Tuning a minibinder against thiosulfate dehydrogenase

The binder covers a surface of thiosulfate dehydrogenase from Deinococci where helices meet loops. One loop offers glycines, an alanine and a proline, another offers methionine and leucine, and the helices add both polar and nonpolar side chains. All structures and binding effects described here are computational predictions, not measurements.

The target sequence is MNRYLSVGIFAAGLGLCAVAAQPQSGGFTAAQATQGQAIYANHCASCHGAKLQGGAGPALSGSTFASTWESGGKTADDLYYIIHTQMPLTAPGSLSEAQYLSVTAYILQQNGYKPGNVALSSKNLKSVKLTKK

The starting binder, 64 residues in three helices, is GYSAEILIYLKVAQLKYEKAKKQGYLTSKQEELYRKIEKKVENGDEDEEELKALFKEFRDTFPF

Predicted complex (target, then binder):
Amino acid sequence: MNRYLSVGIFAAGLGLCAVAAQPQSGGFTAAQATQGQAIYANHCASCHGAKLQGGAGPALSGSTFASTWESGGKTADDLYYIIHTQMPLTAPGSLSEAQYLSVTAYILQQNGYKPGNVALSSKNLKSVKLTKK
Amino acid sequence: GYSAEILIYLKVAQLKYEKAKKQGYLTSKQEELYRKIEKKVENGDEDEEELKALFKEFRDTFPF
């Protein structure tokens, strides 16, 4: 009935690798972004480019994305709203909410936003700020 | 005929034009550019680089 906890203190004096405290943009998961990649390839890439470089539709990366979405205090909610209501252009609103959230997460990841432990959802869309770099 | 890329550009332009016209947002510039595209396609003009330039100019009159 006696628990002796052997406290093995590993005092490994590891030099701190500089984990630069980069602002985690968070609010989507890596799994969502991976799922979003498949959605993007199947429904978006023919117009926006396999590398988000644009084509028949505008670029979804680089300076075009920055000027459209990363100015004026926009959030992931603004991006999601346009995608969810207007895209794909041939069949607007035809994907599930989960699919639209996943492709939004993918586009954010491709633009340098870091995933975290909280899934992108209707609860946090307005909290994910799109910031000019 | 036209490459698959040009056919996609054309479909997108048609959908954007039709929506803007139906919803009353079509600008004079958008109409002018779409008419140029339409005329080239009707005439069978196969200068795809010139067509792409017109499509991109038309695309860029829309916010997204």
């Amino acid at each position: 009935m006696n628990r002796y906890l052997s406290v093995g203190i590993f005092a490994a004096g590891l030099g701190l690798c500089a984990v630069a405290a980069q602002p985690q943009s968070g609010g989507f998961t890596a799994a969502q972004a991976t799922q979003g990649q498949a959605i993007y390839a199947n429904h978006c890439a023919s117009c926006h480019g396999a590398k988000l470089q644009g084509g028949a539709g505008p670029a979804l990366s680089g300076s075009t994305f920055a000027s459209t979405w990363e100015s004026g205090g926009k959030t992931a909610d603004d991006l999601y709203y346009i995608i969810h209501t207007q895209m794909p252009l041939t069949a607007p609103g035809s994907l599930s909410e989960a699919q639209y959230l996943s492709v939004t997460a993918y586009i954010l990841q491709q633009n340098g936003y870091k995933p975290g432990n909280v899934a992108l959802s209707s609860k946090n869309l307005k909290s994910v700020k799109l910031t000019k770099k | 005929g036209y490459s698959a890329e040009i056919l996609i550009y054309l479909k997108v332009a048609q959908l954007k034009y039709e929506k803007a016209k139906k919803q009353g947002y079509l600008t004079s510039k958008q109409e002018e550019l779409y008419r140029k595209i339409e005329k080239k396609v009707e005439n069978g003009d196969e200068d795809e680089e010139e067509l792409k330039a017109l499509f991109k100019e038309f695309r860029d009159t829309f916010p997204f």

At the outset, the binder's first helix lays Y9, V12, L15 and K16 across the target loops around A56 and L89, and its K19 hydrogen-bonds to target Q86. Binder R59 and F64 also meet the target. Each round mutates the best binder so far, called the parent.

Would ordering F64->N give me a better binder than I have now?

Prediction: No, a far worse one. The binder's last residue, F64, rests against target I82, whereas the asparagine cannot be placed reliably. A small polar side chain probably suits this greasy spot poorly. The parent stays.

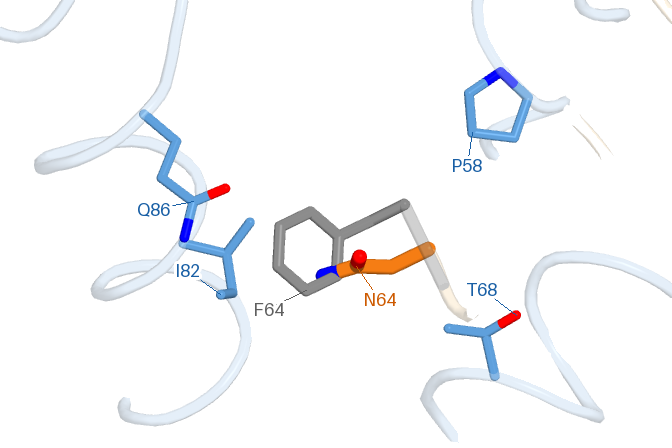
F64->N, with the old side chain gray, the new one orange, and target P58, T68, I82 and Q86 blue. Each close-up shows one of several predicted models, with close polar atoms joined by dashes; the text goes by what most predictions agree on, which may be fewer bonds.

With I8->F, does the binder become less sticky toward the target?

Prediction: No, it becomes stickier. In helix 1, isoleucine only grazes target S46, C47 and A56, while phenylalanine settles against them, apparently filling spare room. Elsewhere, binder R59 gains target A56 and binder P63 gains target W69 and I82, although binder L15 leaves target T90 and binder K19 loses its hydrogen bond. This becomes the parent.

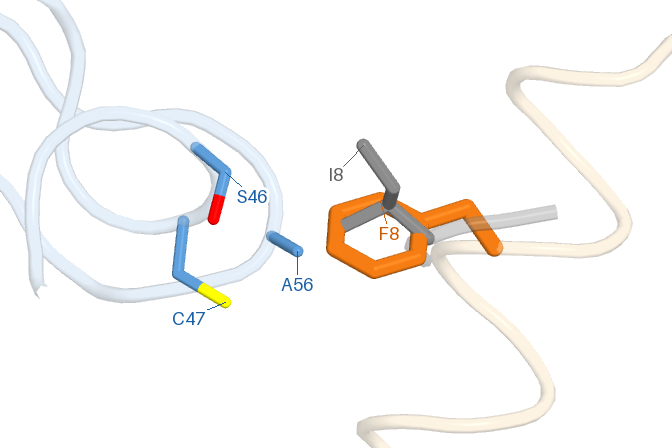
I8->F beside target S46, C47 and A56.

How would you characterise the binding outcome of R59->I?

Prediction: Greatly impaired binding. From helix 3, arginine hydrogen-bonds to the backbone of target G55 and lies along A56, G57 and P58. Isoleucine keeps only G57 and P58. Glycine leaves its backbone accessible, and a purely hydrocarbon side chain cannot bond to it, which likely accounts for the loss. R59 stays.

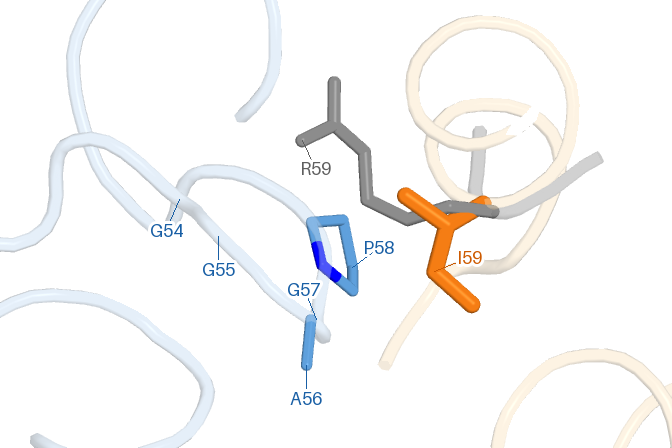
R59->I beside the target loop from G54 to P58.

What affinity change is expected for D60->N?

Prediction: A decrease. Either side chain at this helix 3 position merely brushes target P58. Binder R59 gains packing with target G55, while binder P63 loses target W69. The negative charge may help position the binder's tail, but the direct contacts offer no explanation. D60 stays.

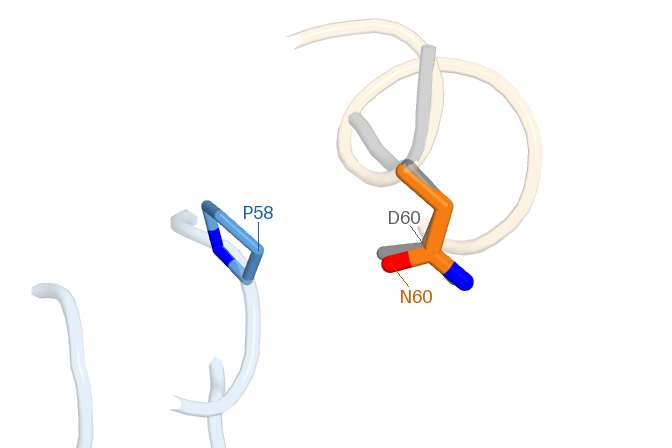
D60->N near target P58.

Would F62->Y give me a better binder?

Prediction: No, a worse one. The mutation adds a hydroxyl to a ring in the binder's tail loop, and both rings scarcely reach target P58. The contacts do not explain the decline, and the parent is retained.

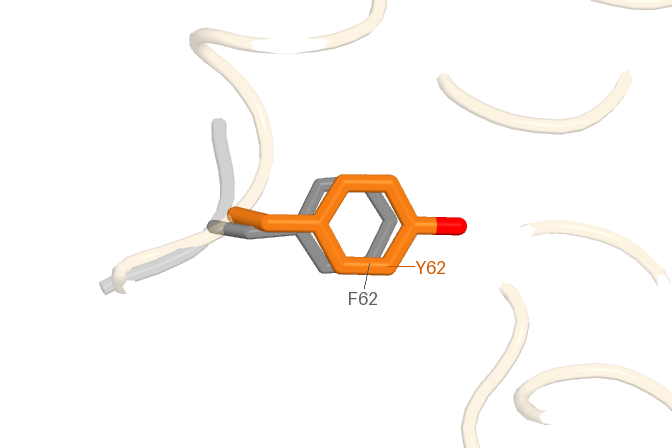
F62->Y, with no target residue close enough to draw.

Does F64->I make the binder less sticky?

Prediction: No, stickier. In this parent, the terminal phenylalanine sits among target H48, L60, W69, L79, I82, I83 and M87. Isoleucine keeps just H48, I82 and M87, and binder R59 slips off target A56. A compact, branched side chain may fit this largely nonpolar pocket more comfortably, even while touching less of it. I64 is carried forward.

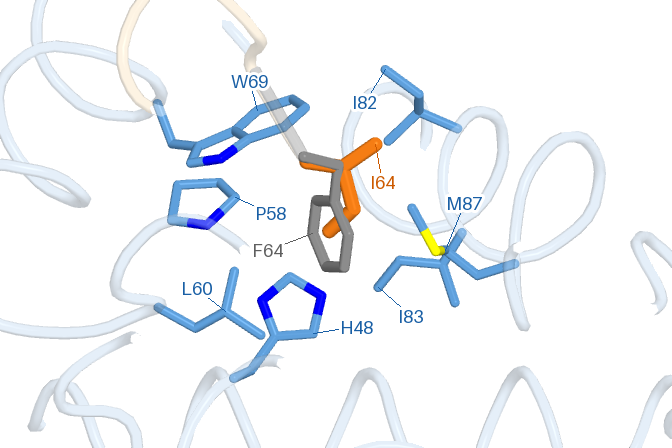
F64->I among target H48, L60, W69, I82, I83 and M87.

What is the binding outcome of K19->N/K29->E/E49->A?

Prediction: Improved binding. In helix 1, K19 by now only skims target T85, Q86 and P92, while the shorter asparagine hydrogen-bonds to the backbone of target L89. Binder positions 29 and 49, in helices 2 and 3, have no lasting target contact before or after. Binder Y25, R59 and I64 pick up target Q86, A56 and I83 respectively, and binder F8 loses target C47. The new bond is a plausible contributor, but the mutations are not tested separately. All three enter the parent.

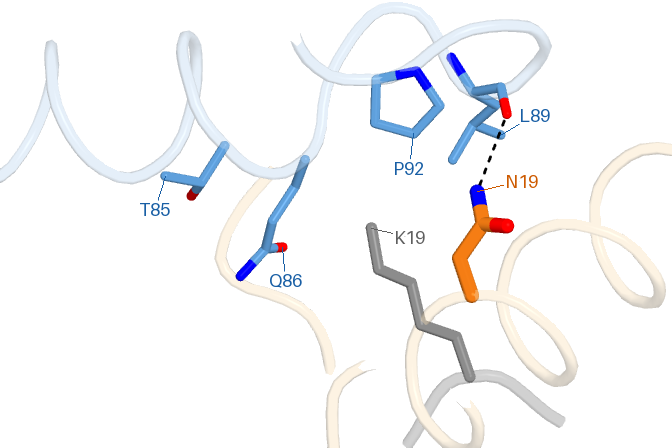
K19->N beside target T85, Q86, L89 and P92.

What is the expected affinity change for I64->W?

Prediction: A large decrease. The parent's isoleucine contacts target H48, L60, I82, I83, Q86 and M87, of which tryptophan retains I82, Q86 and M87. The double ring is probably too bulky to seat in the pocket. Binder L15, Q23 and F55 find new contacts, but binder R59 loses target A56 and binder P63 loses target W69. I64 stays.

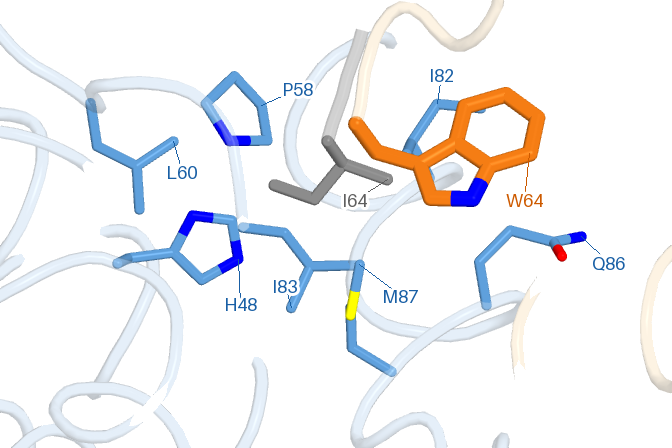
I64->W among target H48, L60, I82, I83, Q86 and M87.

Would ordering K16->R/F62->Y get me a better binder?

Prediction: Yes, a better one. In helix 1, arginine keeps the positive charge and leans on target L89 as lysine does, while tail position 62 still hardly meets target P58. Binder L15 gains target T90, and binder I64 loses target H48, L60 and Q86. Since F62->Y alone hurts an earlier parent, arginine may be the helpful change, but the background differs and the contacts do not settle it. Both mutations are carried forward.

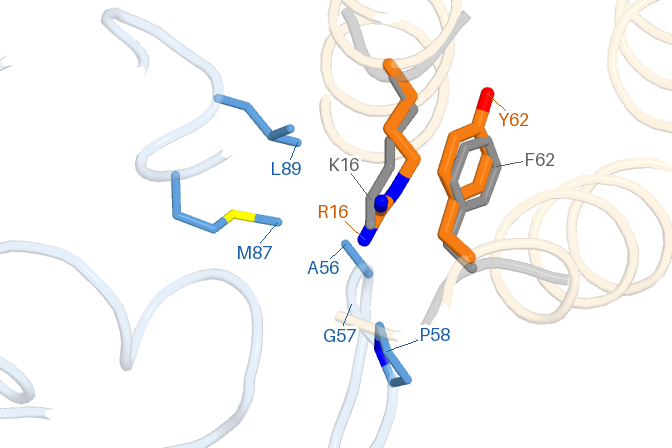
K16->R/F62->Y with target A56, G57, P58, M87 and L89.

With N19->I, is the binder less sticky?

Prediction: Yes, less sticky. Isoleucine presses against target L89 but cannot make asparagine's hydrogen bond to that residue's backbone. Binder Y25 also leaves target Q86, while binder P63 gains target I82. The polar bond seems worth more here than nonpolar contact, and N19 stays.

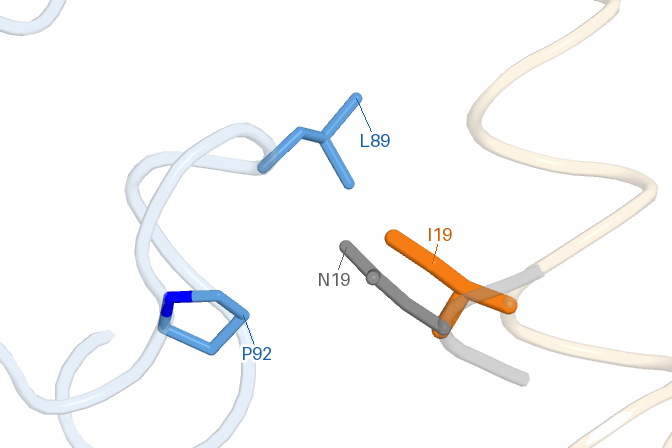
N19->I beside target L89 and P92.

How does binding fare with R59->S?

Prediction: It is impaired. Serine hydrogen-bonds to the backbone of target A56 and touches G57, but gives up arginine's bond to G55 and its packing against A56 and P58. Binder I64 gains target L60. Together with R59->I, this suggests that the target loop favors both a hydrogen-bond donor and a long side chain lying along it. The parent stays.

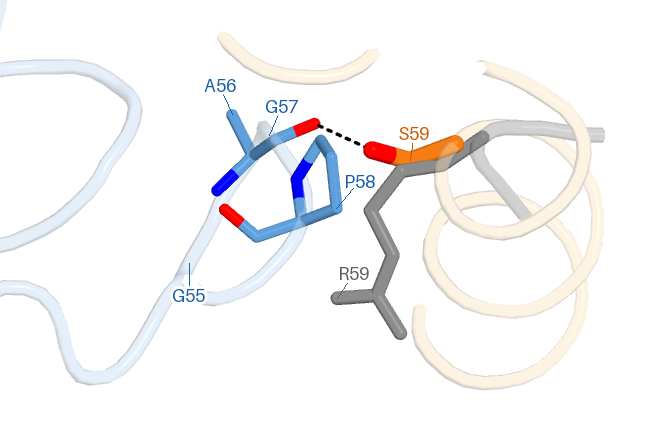
R59->S beside target G55, A56, G57 and P58.

What change in affinity should we expect from Y9->R?

Prediction: None to speak of. The helix 1 tyrosine rests on target G55 and A56, which arginine only grazes. That packing apparently contributes little, or its loss is offset in a way the contacts do not show. The parent keeps Y9.

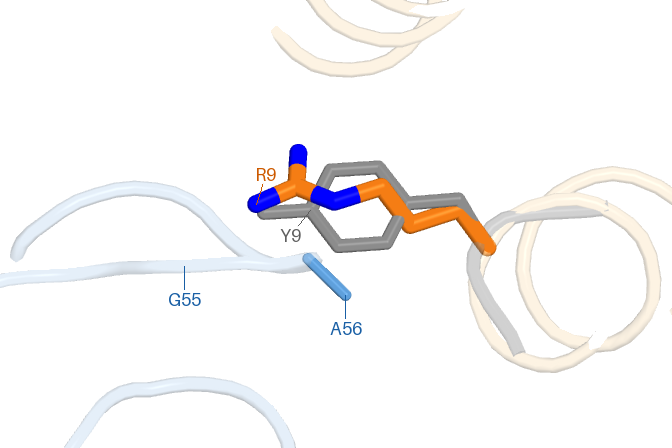
Y9->R beside target G55 and A56.

Would I get a better binder by ordering I64->Y?

Prediction: No, a worse one. Tyrosine keeps target I82 and M87, reaches Q86 and L89, and hydrogen-bonds to Q86, but loses I83. Binder Q23 also bonds to target Q86, while the backbone of binder P63 loses its hydrogen bond to target W69. As with tryptophan, a large ring may shift the tail out of place. I64 stays.

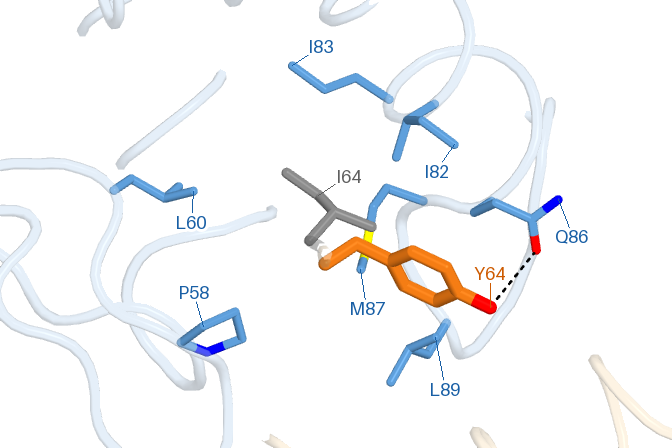
I64->Y among target I82, I83, Q86, M87 and L89.

Does Y62->R leave the binder less sticky?

Prediction: Yes, less sticky. Arginine exchanges a glancing contact with target P58 for a hydrogen bond to target Q86. Next door, binder P63 gains target I82 but loses its backbone bond to target W69. Reaching the new partner may pull the tail from a more favorable position. Y62 stays.

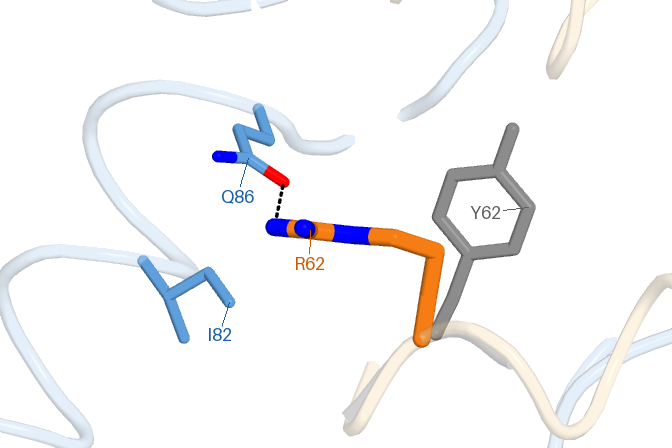
Y62->R near target I82 and Q86.

How would you describe the binding outcome of L7->E/E32->R?

Prediction: Essentially unchanged binding. Helix 1 gains a negative charge and a charge in helix 2 is reversed, but neither position holds onto the target before or after, which probably explains the indifference. Neither mutation is kept.

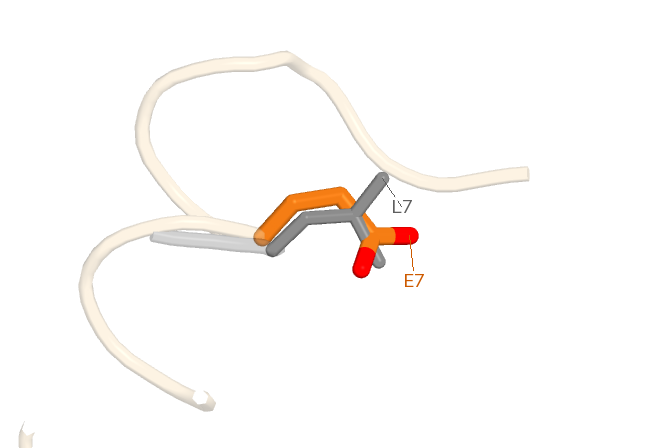
L7->E, with no target residue near enough to show.

What is the expected affinity change for L7->E/Q14->R/Y34->F?

Prediction: Little or none. Binder positions 7 and 14 in helix 1 become charged, and position 34 in helix 2 sheds a hydroxyl. None engages the target steadily in either form. Binder P63 gains target I82 without evident benefit, and the parent stays.

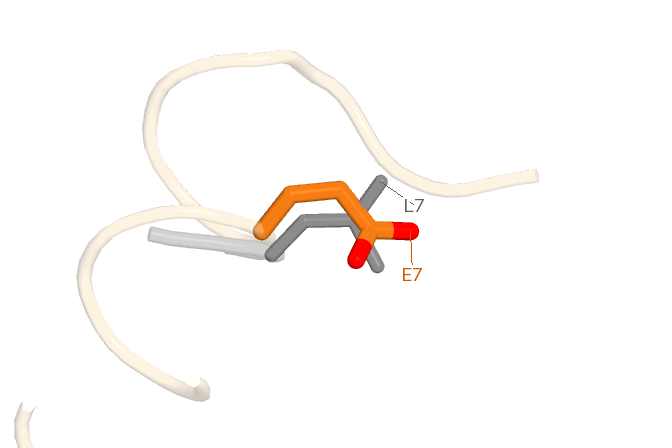
L7->E, with no target residue within drawing range.

Would ordering L15->R/R16->E/Q23->W improve on my current binder?

Prediction: No, it gives a far worse one. All three sit in helix 1. Position 15 still contacts target L89 and T90, and position 16 still contacts L89, though one gains a charge and the other reverses its charge. Tryptophan finds no stable contact, whereas Q23 hydrogen-bonds to the backbone of target T85. Binder N19 also loses its bond to the backbone of target L89. The lost bonds and the altered charges beside a leucine could each matter, so no single mutation can be blamed. The parent stays.

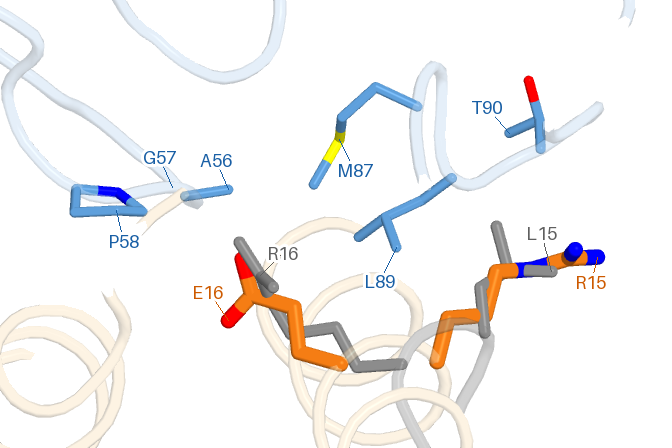
L15->R/R16->E with target A56, G57, P58, M87, L89 and T90.

The best design overall carries I8->F/K16->R/K19->N/K29->E/E49->A/F62->Y/F64->I. It is predicted to bind far better than the start, with a confidently modelled interface.

Its sequence is GYSAEILFYLKVAQLRYENAKKQGYLTSEQEELYRKIEKKVENGDEDEAELKALFKEFRDTYPI

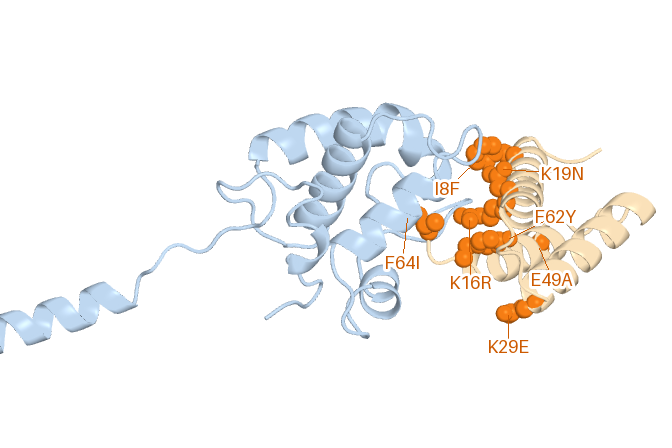
The whole final complex, with the target pale blue, the binder pale orange, and side chains that differ from the start as orange spheres.

What does this target want from a binder? Along the target loop from G55 to P58, the predictions favor phenylalanine at binder position 8, against target C47 and A56, and arginine at 59, which combines packing with a bond to the backbone of target G55. In the pocket around target I82, I83 and M87, they favor a compact nonpolar side chain at binder position 64: isoleucine does better than phenylalanine, while tyrosine and especially tryptophan and asparagine are best avoided.

Around target L89, the favored design has binder L15 and R16 supplying packing, with binder N19 and Q23 bonding to the backbone of target L89 and T85. Of these four, only N19 is tested on its own. The predictions also favor keeping binder D60, avoiding arginine at 62, and preserving the backbone bond from binder P63 to target W69, since variants that trade it for bonds to target Q86 fare worse. Binder position 9 tolerates arginine, and the combinations tried at 7, 14, 32 and 34 make little predicted difference.